The binder, a nanobody, covers a largely helical surface of the bacterial CRISPR-associated protein Cmr5, where a patch of leucine, isoleucine and alanine side chains is bordered by polar and charged residues. All structures here are computed, and each change in binding is predicted rather than measured.

Target sequence: MKKRIENYIEKAIKLIEEDLSNKKIESLSSAFNGYISSFGAALIQSDLKIAVALFENKKSSKKADSTYLMNLILRLIDENAEEDMLLKYIINSDENEKALKNKIKDAAIAVKLAIRTFDLKDE

Starting nanobody: QVQLQESGGGSVQAGGSLTLSCAASGYTDGKRIMGWFRQAPGKENEGVAAIIVSDGNATYADSVKGRFTISRDNAKDTVYLRMNSLKPEDTAIYYCASFVIYDRTSDLDVYWGQGTQVTVSS

The predicted pose of the binder on its target:
């Protein structure tokens, strides 16, 4: 397994545990497996910005939706990011877009694997 | 200050078709990604399809691939969602969204429509 993915898995598990403990989220939605898998597919098939836009929904509150998954990815790829949206981070980044897309793909794989270590709730 | 107006929602039997429209008004000098999102009763809001307005590059949620097509008409500042082979699980309020990207300032504004109901009967 790629070293970057291994590091991201460990960090994602810690972040999810902290988010549950601090009530940032109350539970992990059973829909999250579907959302993260669909996001991974979109990254392979589409431009980076459009793939992220499809999964960042800011219309209403956000406890257990695909926007949370994008926030996890952001915190994995840059723990010091000031942006509150992955799409905004991508727009602001000086990083080569292909390199950034590869980091985001690795983070998405890590999130998918990390979610499996938790109980998922119907909602 | 972009304003979005959805139209084209309604009721249809399973297997039927509908086309949604989202007309944008208001000035912007930013680049736009426009998309459709939906919220079914008791479910989270989810992305359905999105398009880069300038070049027409589009992506789709897995659940709608092969059945839905997003397109744009830049002369009318409108995007469309053509929905074929509709299923009861496609029943939802459909929202148009516009992500306006300002490369020079590295800024992003997001605008939402008020939603249009799509109901698919068995």

Numbering runs sequentially along each chain, without an antibody scheme. At the start, binder Ile33 in CDR1 and Ala50, Ile52 and Thr59 in CDR2 gather around target Ile50. In CDR3, Phe99, Ile101 and Leu108 together cover target Ala53, Leu87 and Ile91, and the framework adds further contacts. Each candidate carries substitutions in the nanobody and is built from, and compared with, the best design so far.

Ile51→Tyr + Ile101→Leu + Val110→Ala is strongly disfavored by the calculation. Ile101 originally rests on target Ile91, while the other two only graze Cmr5. The candidate cannot be placed reliably on the target, so no new contacts explain the loss.

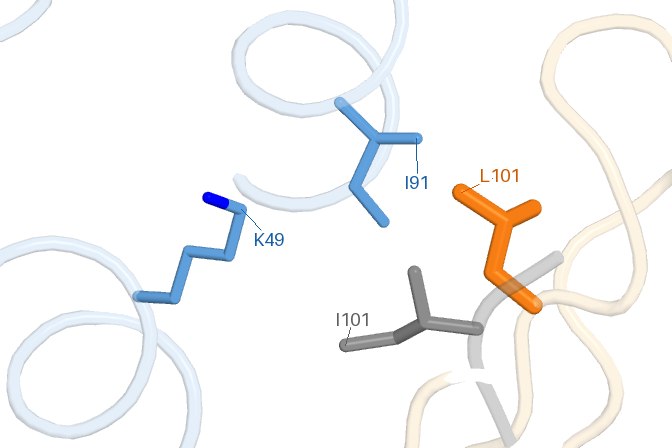
Ile101→Leu is overlaid on the earlier pose, with the old side chain gray, the new one orange, and target Lys49 and Ile91 blue. Dashes in these pictures mark polar contacts in a single prediction; only those that persist from model to model count as bonds in the text.

Ile51→Leu + Phe99→Leu is expected to hurt badly. The Phe99 ring lies against target Ala53 and Leu87, and a smaller leucine might leave a gap. With no dependable pose and a second substitution present, that remains a guess.

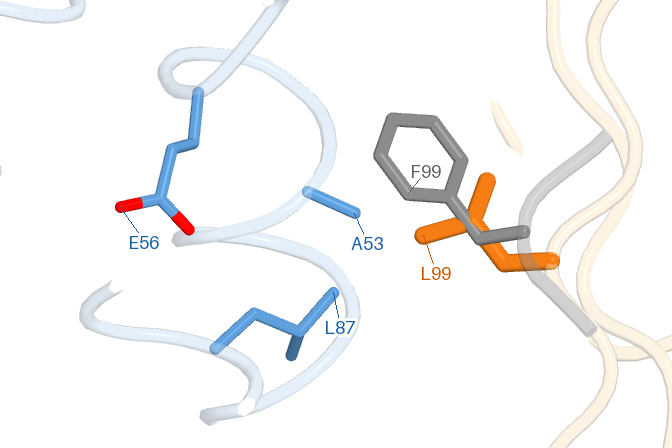
Phe99→Leu is shown with target Ala53, Glu56 and Leu87.

The calculation heavily disfavors Ile33→Pro + Ile51→Thr + Ile101→Phe. Ile33 normally meets target Lys49 and Ile50, and proline could distort the backbone there. The new arrangement is uncertain, including how phenylalanine would sit against target Ile91.

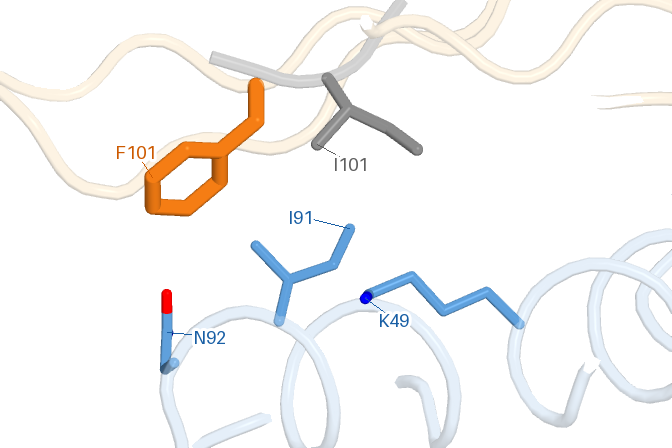
Ile101→Phe appears beside target Lys49, Ile91 and Asn92.

Asn57→Trp + Ala58→Asn + Leu108→Ile is expected to hurt greatly. The two CDR2 residues hardly reach Cmr5, whereas Leu108 nestles among target Met85, Leu87, Lys88 and Ile91. Isoleucine branches closer to the backbone and may fit less well, though no trustworthy pose emerges to confirm it.

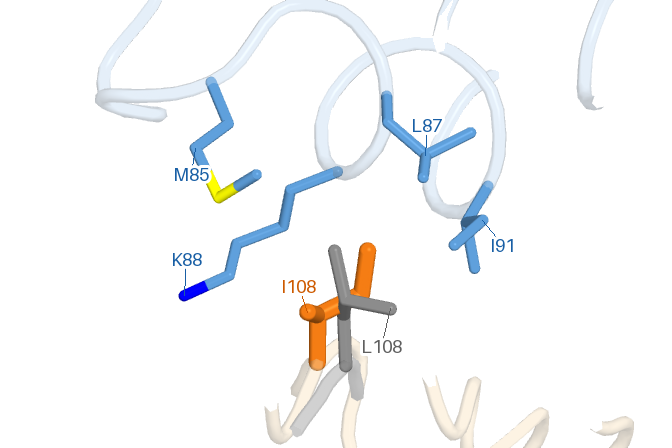
Leu108→Ile is overlaid on the earlier pose among target Met85, Leu87, Lys88 and Ile91.

Ile33→Lys + Thr59→Ser + Leu108→Thr is sharply disfavored by the calculation. Two hydrophobic contact residues become charged or polar, and Thr59, which hydrogen-bonds to target Ser46 and touches target Ile50 and Leu54, loses a methyl group. Poorer nonpolar coverage is a plausible cause, but the binding mode is unresolved.

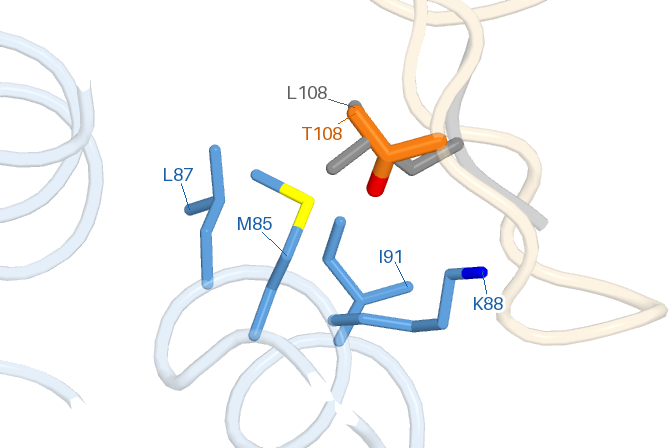
Leu108→Thr is superimposed on the earlier pose near target Met85, Leu87, Lys88 and Ile91.

Ala50→Val + Phe99→Gly is expected to hurt severely. Valine may crowd the spot where alanine meets target Ile50 and Leu54, while glycine removes the ring covering target Ala53 and Leu87. Without a credible complex, neither idea can be checked.

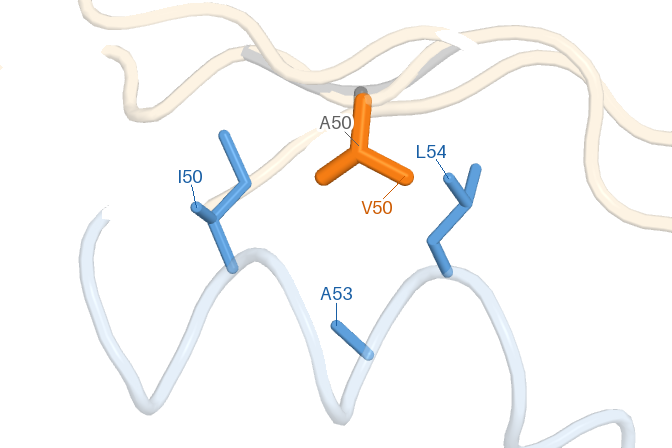
Ala50→Val is laid onto the earlier pose beside target Ile50, Ala53 and Leu54.

Ile52→Thr + Ile101→Leu + Ser106→Pro is expected to make little difference. Thr52 gives up isoleucine's packing against target Asp47 and Ile50, Leu101 still meets target Ile91, and position 106 stays marginal. Elsewhere, binder Val110 gains contact with target Lys58, and a framework hydrogen bond to target Asn57 disappears. The starting nanobody remains the best design so far.

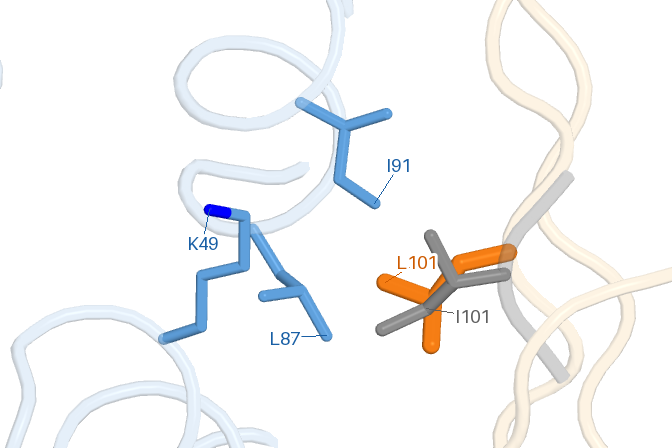
Ile101→Leu is shown with target Lys49, Leu87 and Ile91.

Ile101→Tyr + Ser106→Arg is favored by the calculation. Tyrosine keeps the contact with target Ile91 and extends to target Lys49. Where serine only brushed the surface, arginine lies against target Asn92 and forms salt bridges with target Glu82 and Glu83. A broader ring and a long cation near acidic residues could both contribute, and both CDR3 substitutions are carried forward.

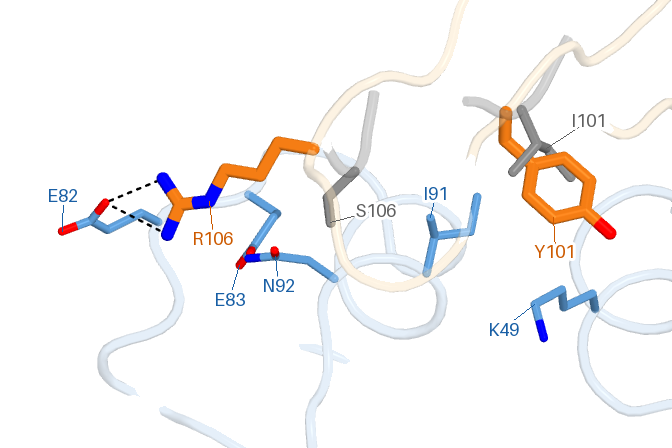
Ile101→Tyr + Ser106→Arg appears with target Lys49, Glu82, Glu83, Ile91 and Asn92.

Asn57→Ser + Tyr102→Ser is expected to help. Before and after, position 57 in CDR2 just skims target Ile50 and position 102 in CDR3 skims target Ile91, so the contacts do not explain the gain. Both serines are kept. In the model of this design, binder Arg106 pairs with target Asp94 and hydrogen-bonds to the backbone of target Asn92.

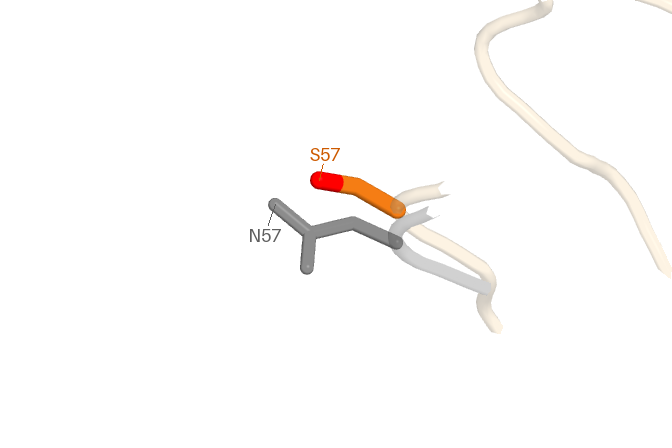
Asn57→Ser is shown with no target residue close enough to draw.

Ile52→Trp + Tyr101→Gln + Arg106→Ser is strongly disfavored by the calculation. Tryptophan keeps target Ile50 and trades target Asp47 for Lys49. Glutamine holds target Ile91 but loses Lys49, and serine forfeits arginine's salt bridge and hydrogen bond. The thinner CDR3 contacts may account for the drop.

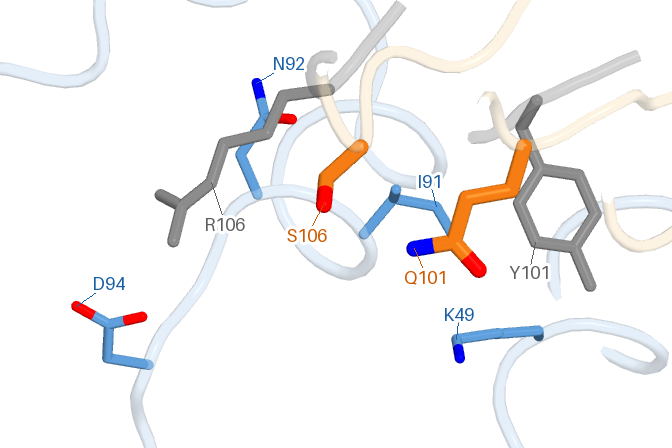
Tyr101→Gln + Arg106→Ser is drawn with target Lys49, Ile91, Asn92 and Asp94.

Ala58→Thr + Tyr101→Ile + Arg106→Gly is expected to hurt a great deal. Ala58 is peripheral, but the other substitutions remove the ring spanning target Lys49 and Ile91 and the charge facing target Asp94. These are likely causes, although the candidate yields no reliable pose.

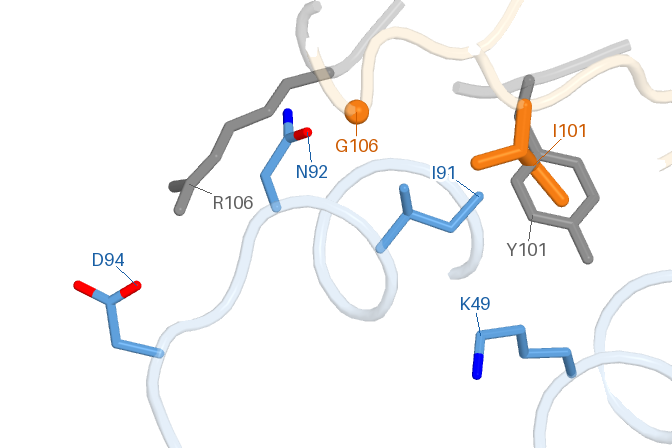
Tyr101→Ile + Arg106→Gly appears near target Lys49, Ile91, Asn92 and Asp94.

Lys31→Phe + Val100→Ile comes out roughly neutral in the calculation. Lys31 in CDR1 has no lasting contact, whereas phenylalanine settles on target Lys49 and Ile91; position 100 stays off the interface. Binder Tyr101 gains a hydrogen bond to target Asn92 but leaves target Lys49, and binder Asp107 gains a salt bridge as Arg106 loses one. The gains and losses may cancel, and neither substitution is retained.

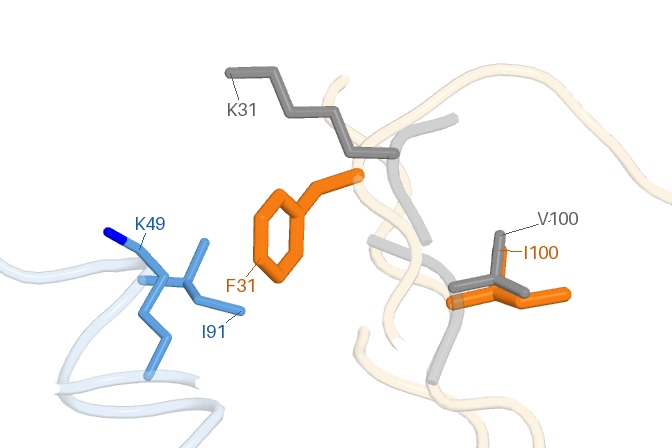
Lys31→Phe + Val100→Ile is shown with target Lys49 and Ile91.

Phe99→Met + Tyr101→Leu + Arg106→Lys is heavily disfavored by the calculation. Methionine only grazes target Ala53 and Leu87, which the ring covered, and leucine keeps target Ile91 but misses Lys49. Lysine preserves arginine's charge yet makes neither its salt bridge nor its hydrogen bond, suggesting that shape and reach matter alongside chemical class.

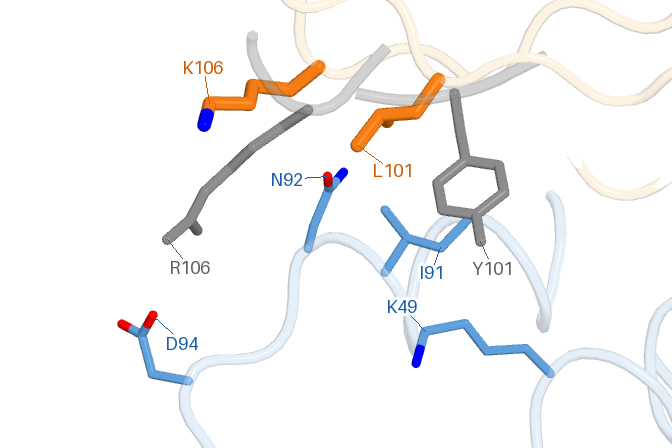
Tyr101→Leu + Arg106→Lys is drawn beside target Lys49, Ile91, Asn92 and Asp94.

Ser57→Asp + Phe99→Leu is expected to hurt markedly. Leucine loses phenylalanine's contact with target Glu56 and scarcely reaches target Ala53 and Leu87. Aspartate brings a negative charge near target Asp47, and binder Asn45 loses its backbone hydrogen bond to target Asn57. Looser packing and repulsion may both play a part.

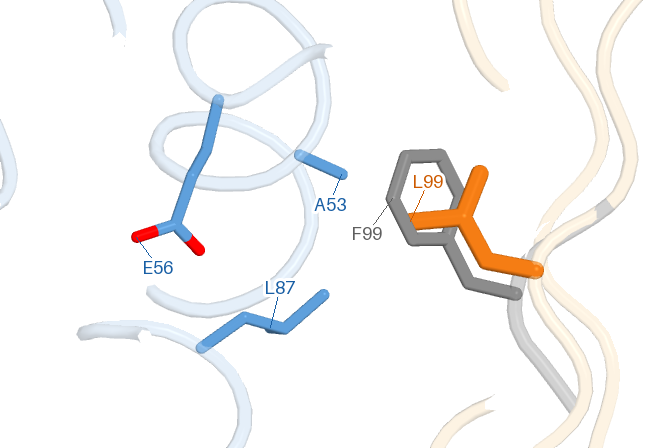
Phe99→Leu appears with target Ala53, Glu56 and Leu87.

Tyr101→Lys + Ser102→Ala is disfavored by a wide margin in the calculation. Lysine still meets target Ile91 but no longer target Lys49, whose like charge may repel it. Alanine loses serine's faint contact, and binder Arg106 gains a backbone hydrogen bond to target Asn92 while losing its salt bridge.

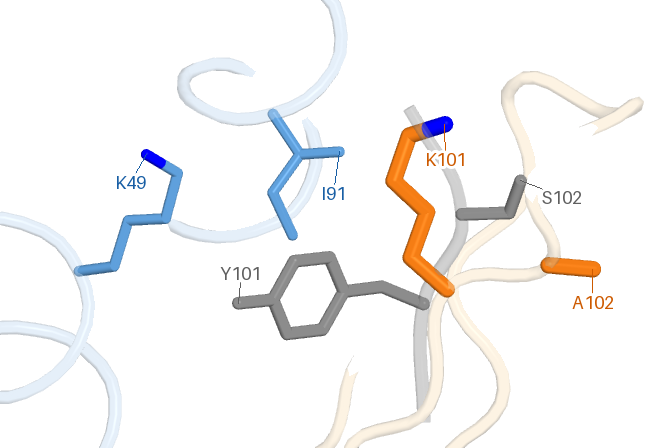
Tyr101→Lys + Ser102→Ala is shown near target Lys49 and Ile91.

Thr28→Ile + Lys31→Phe + Asp103→Tyr is expected to help. Phe31 again covers target Lys49 and Ile91, while binder Tyr101 shifts from target Lys49 to a hydrogen bond with Asn92. Framework Glu44 gains a hydrogen bond to target Tyr35, and binder Arg106 loses its salt bridge. Neither Ile28 nor Tyr103 holds a steady contact, though Asp103 grazed target Ile91. Since Phe31 also appeared in a neutral candidate, the credit belongs to the combination, and all three are carried forward.

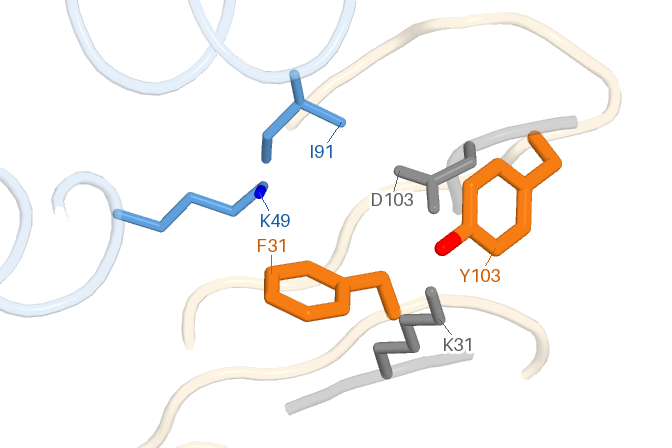
Lys31→Phe + Asp103→Tyr is drawn with target Lys49 and Ile91.

Ser57→Gly + Val110→Leu is disfavored by the calculation. Val110 in CDR3 rests on target Met85, but the longer leucine leaves it and only brushes target Glu56, Asn57 and Lys58. Position 57 of the binder stays marginal, and framework contacts with target Tyr35 and Lys58 vanish, which may reflect a poorer fit.

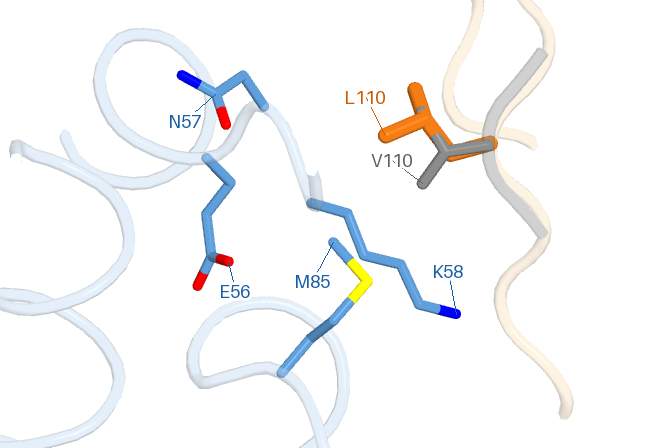
Val110→Leu appears among target Glu56, Asn57, Lys58 and Met85.

The best design overall carries Thr28→Ile + Lys31→Phe + Asn57→Ser + Ile101→Tyr + Tyr102→Ser + Asp103→Tyr + Ser106→Arg. The calculation favors it strongly over the start and models its interface with confidence.

Final nanobody: QVQLQESGGGSVQAGGSLTLSCAASGYIDGFRIMGWFRQAPGKENEGVAAIIVSDGSATYADSVKGRFTISRDNAKDTVYLRMNSLKPEDTAIYYCASFVYSYRTRDLDVYWGQGTQVTVSS

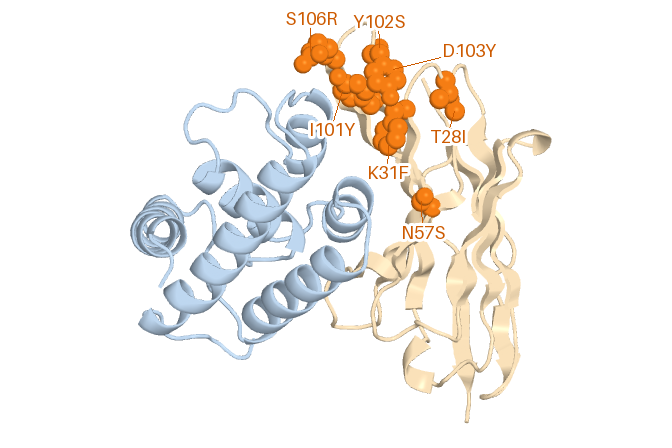
The whole final complex shows the target in pale blue and the binder in pale orange, with side chains that differ from the start as orange spheres.

The predictions favor a binder that covers Cmr5's nonpolar patch with well-fitted hydrophobic side chains: Ile33 and Ile52 on target Ile50, Phe99 on target Ala53 and Leu87, and Leu108 and Val110 on target Met85. They also favor combinations with aromatic rings at 31 and 101 around target Ile91, and arginine at 106 reaching target Asn92. Polar contacts complete the modelled interface, with binder Glu44, Asn45, Thr59, Lys65 and Asp107 meeting target Tyr35, Asn57, Ser46, Gln45 and Lys88, respectively.

Because no substitution appears alone, the warnings are inferences from groups. The predictions argue against replacing the rings of binder Phe99 or Tyr101, exchanging Arg106 even for lysine, disturbing Ile33, Ile51, Leu108 or Val110, or placing a negative charge beside target Asp47.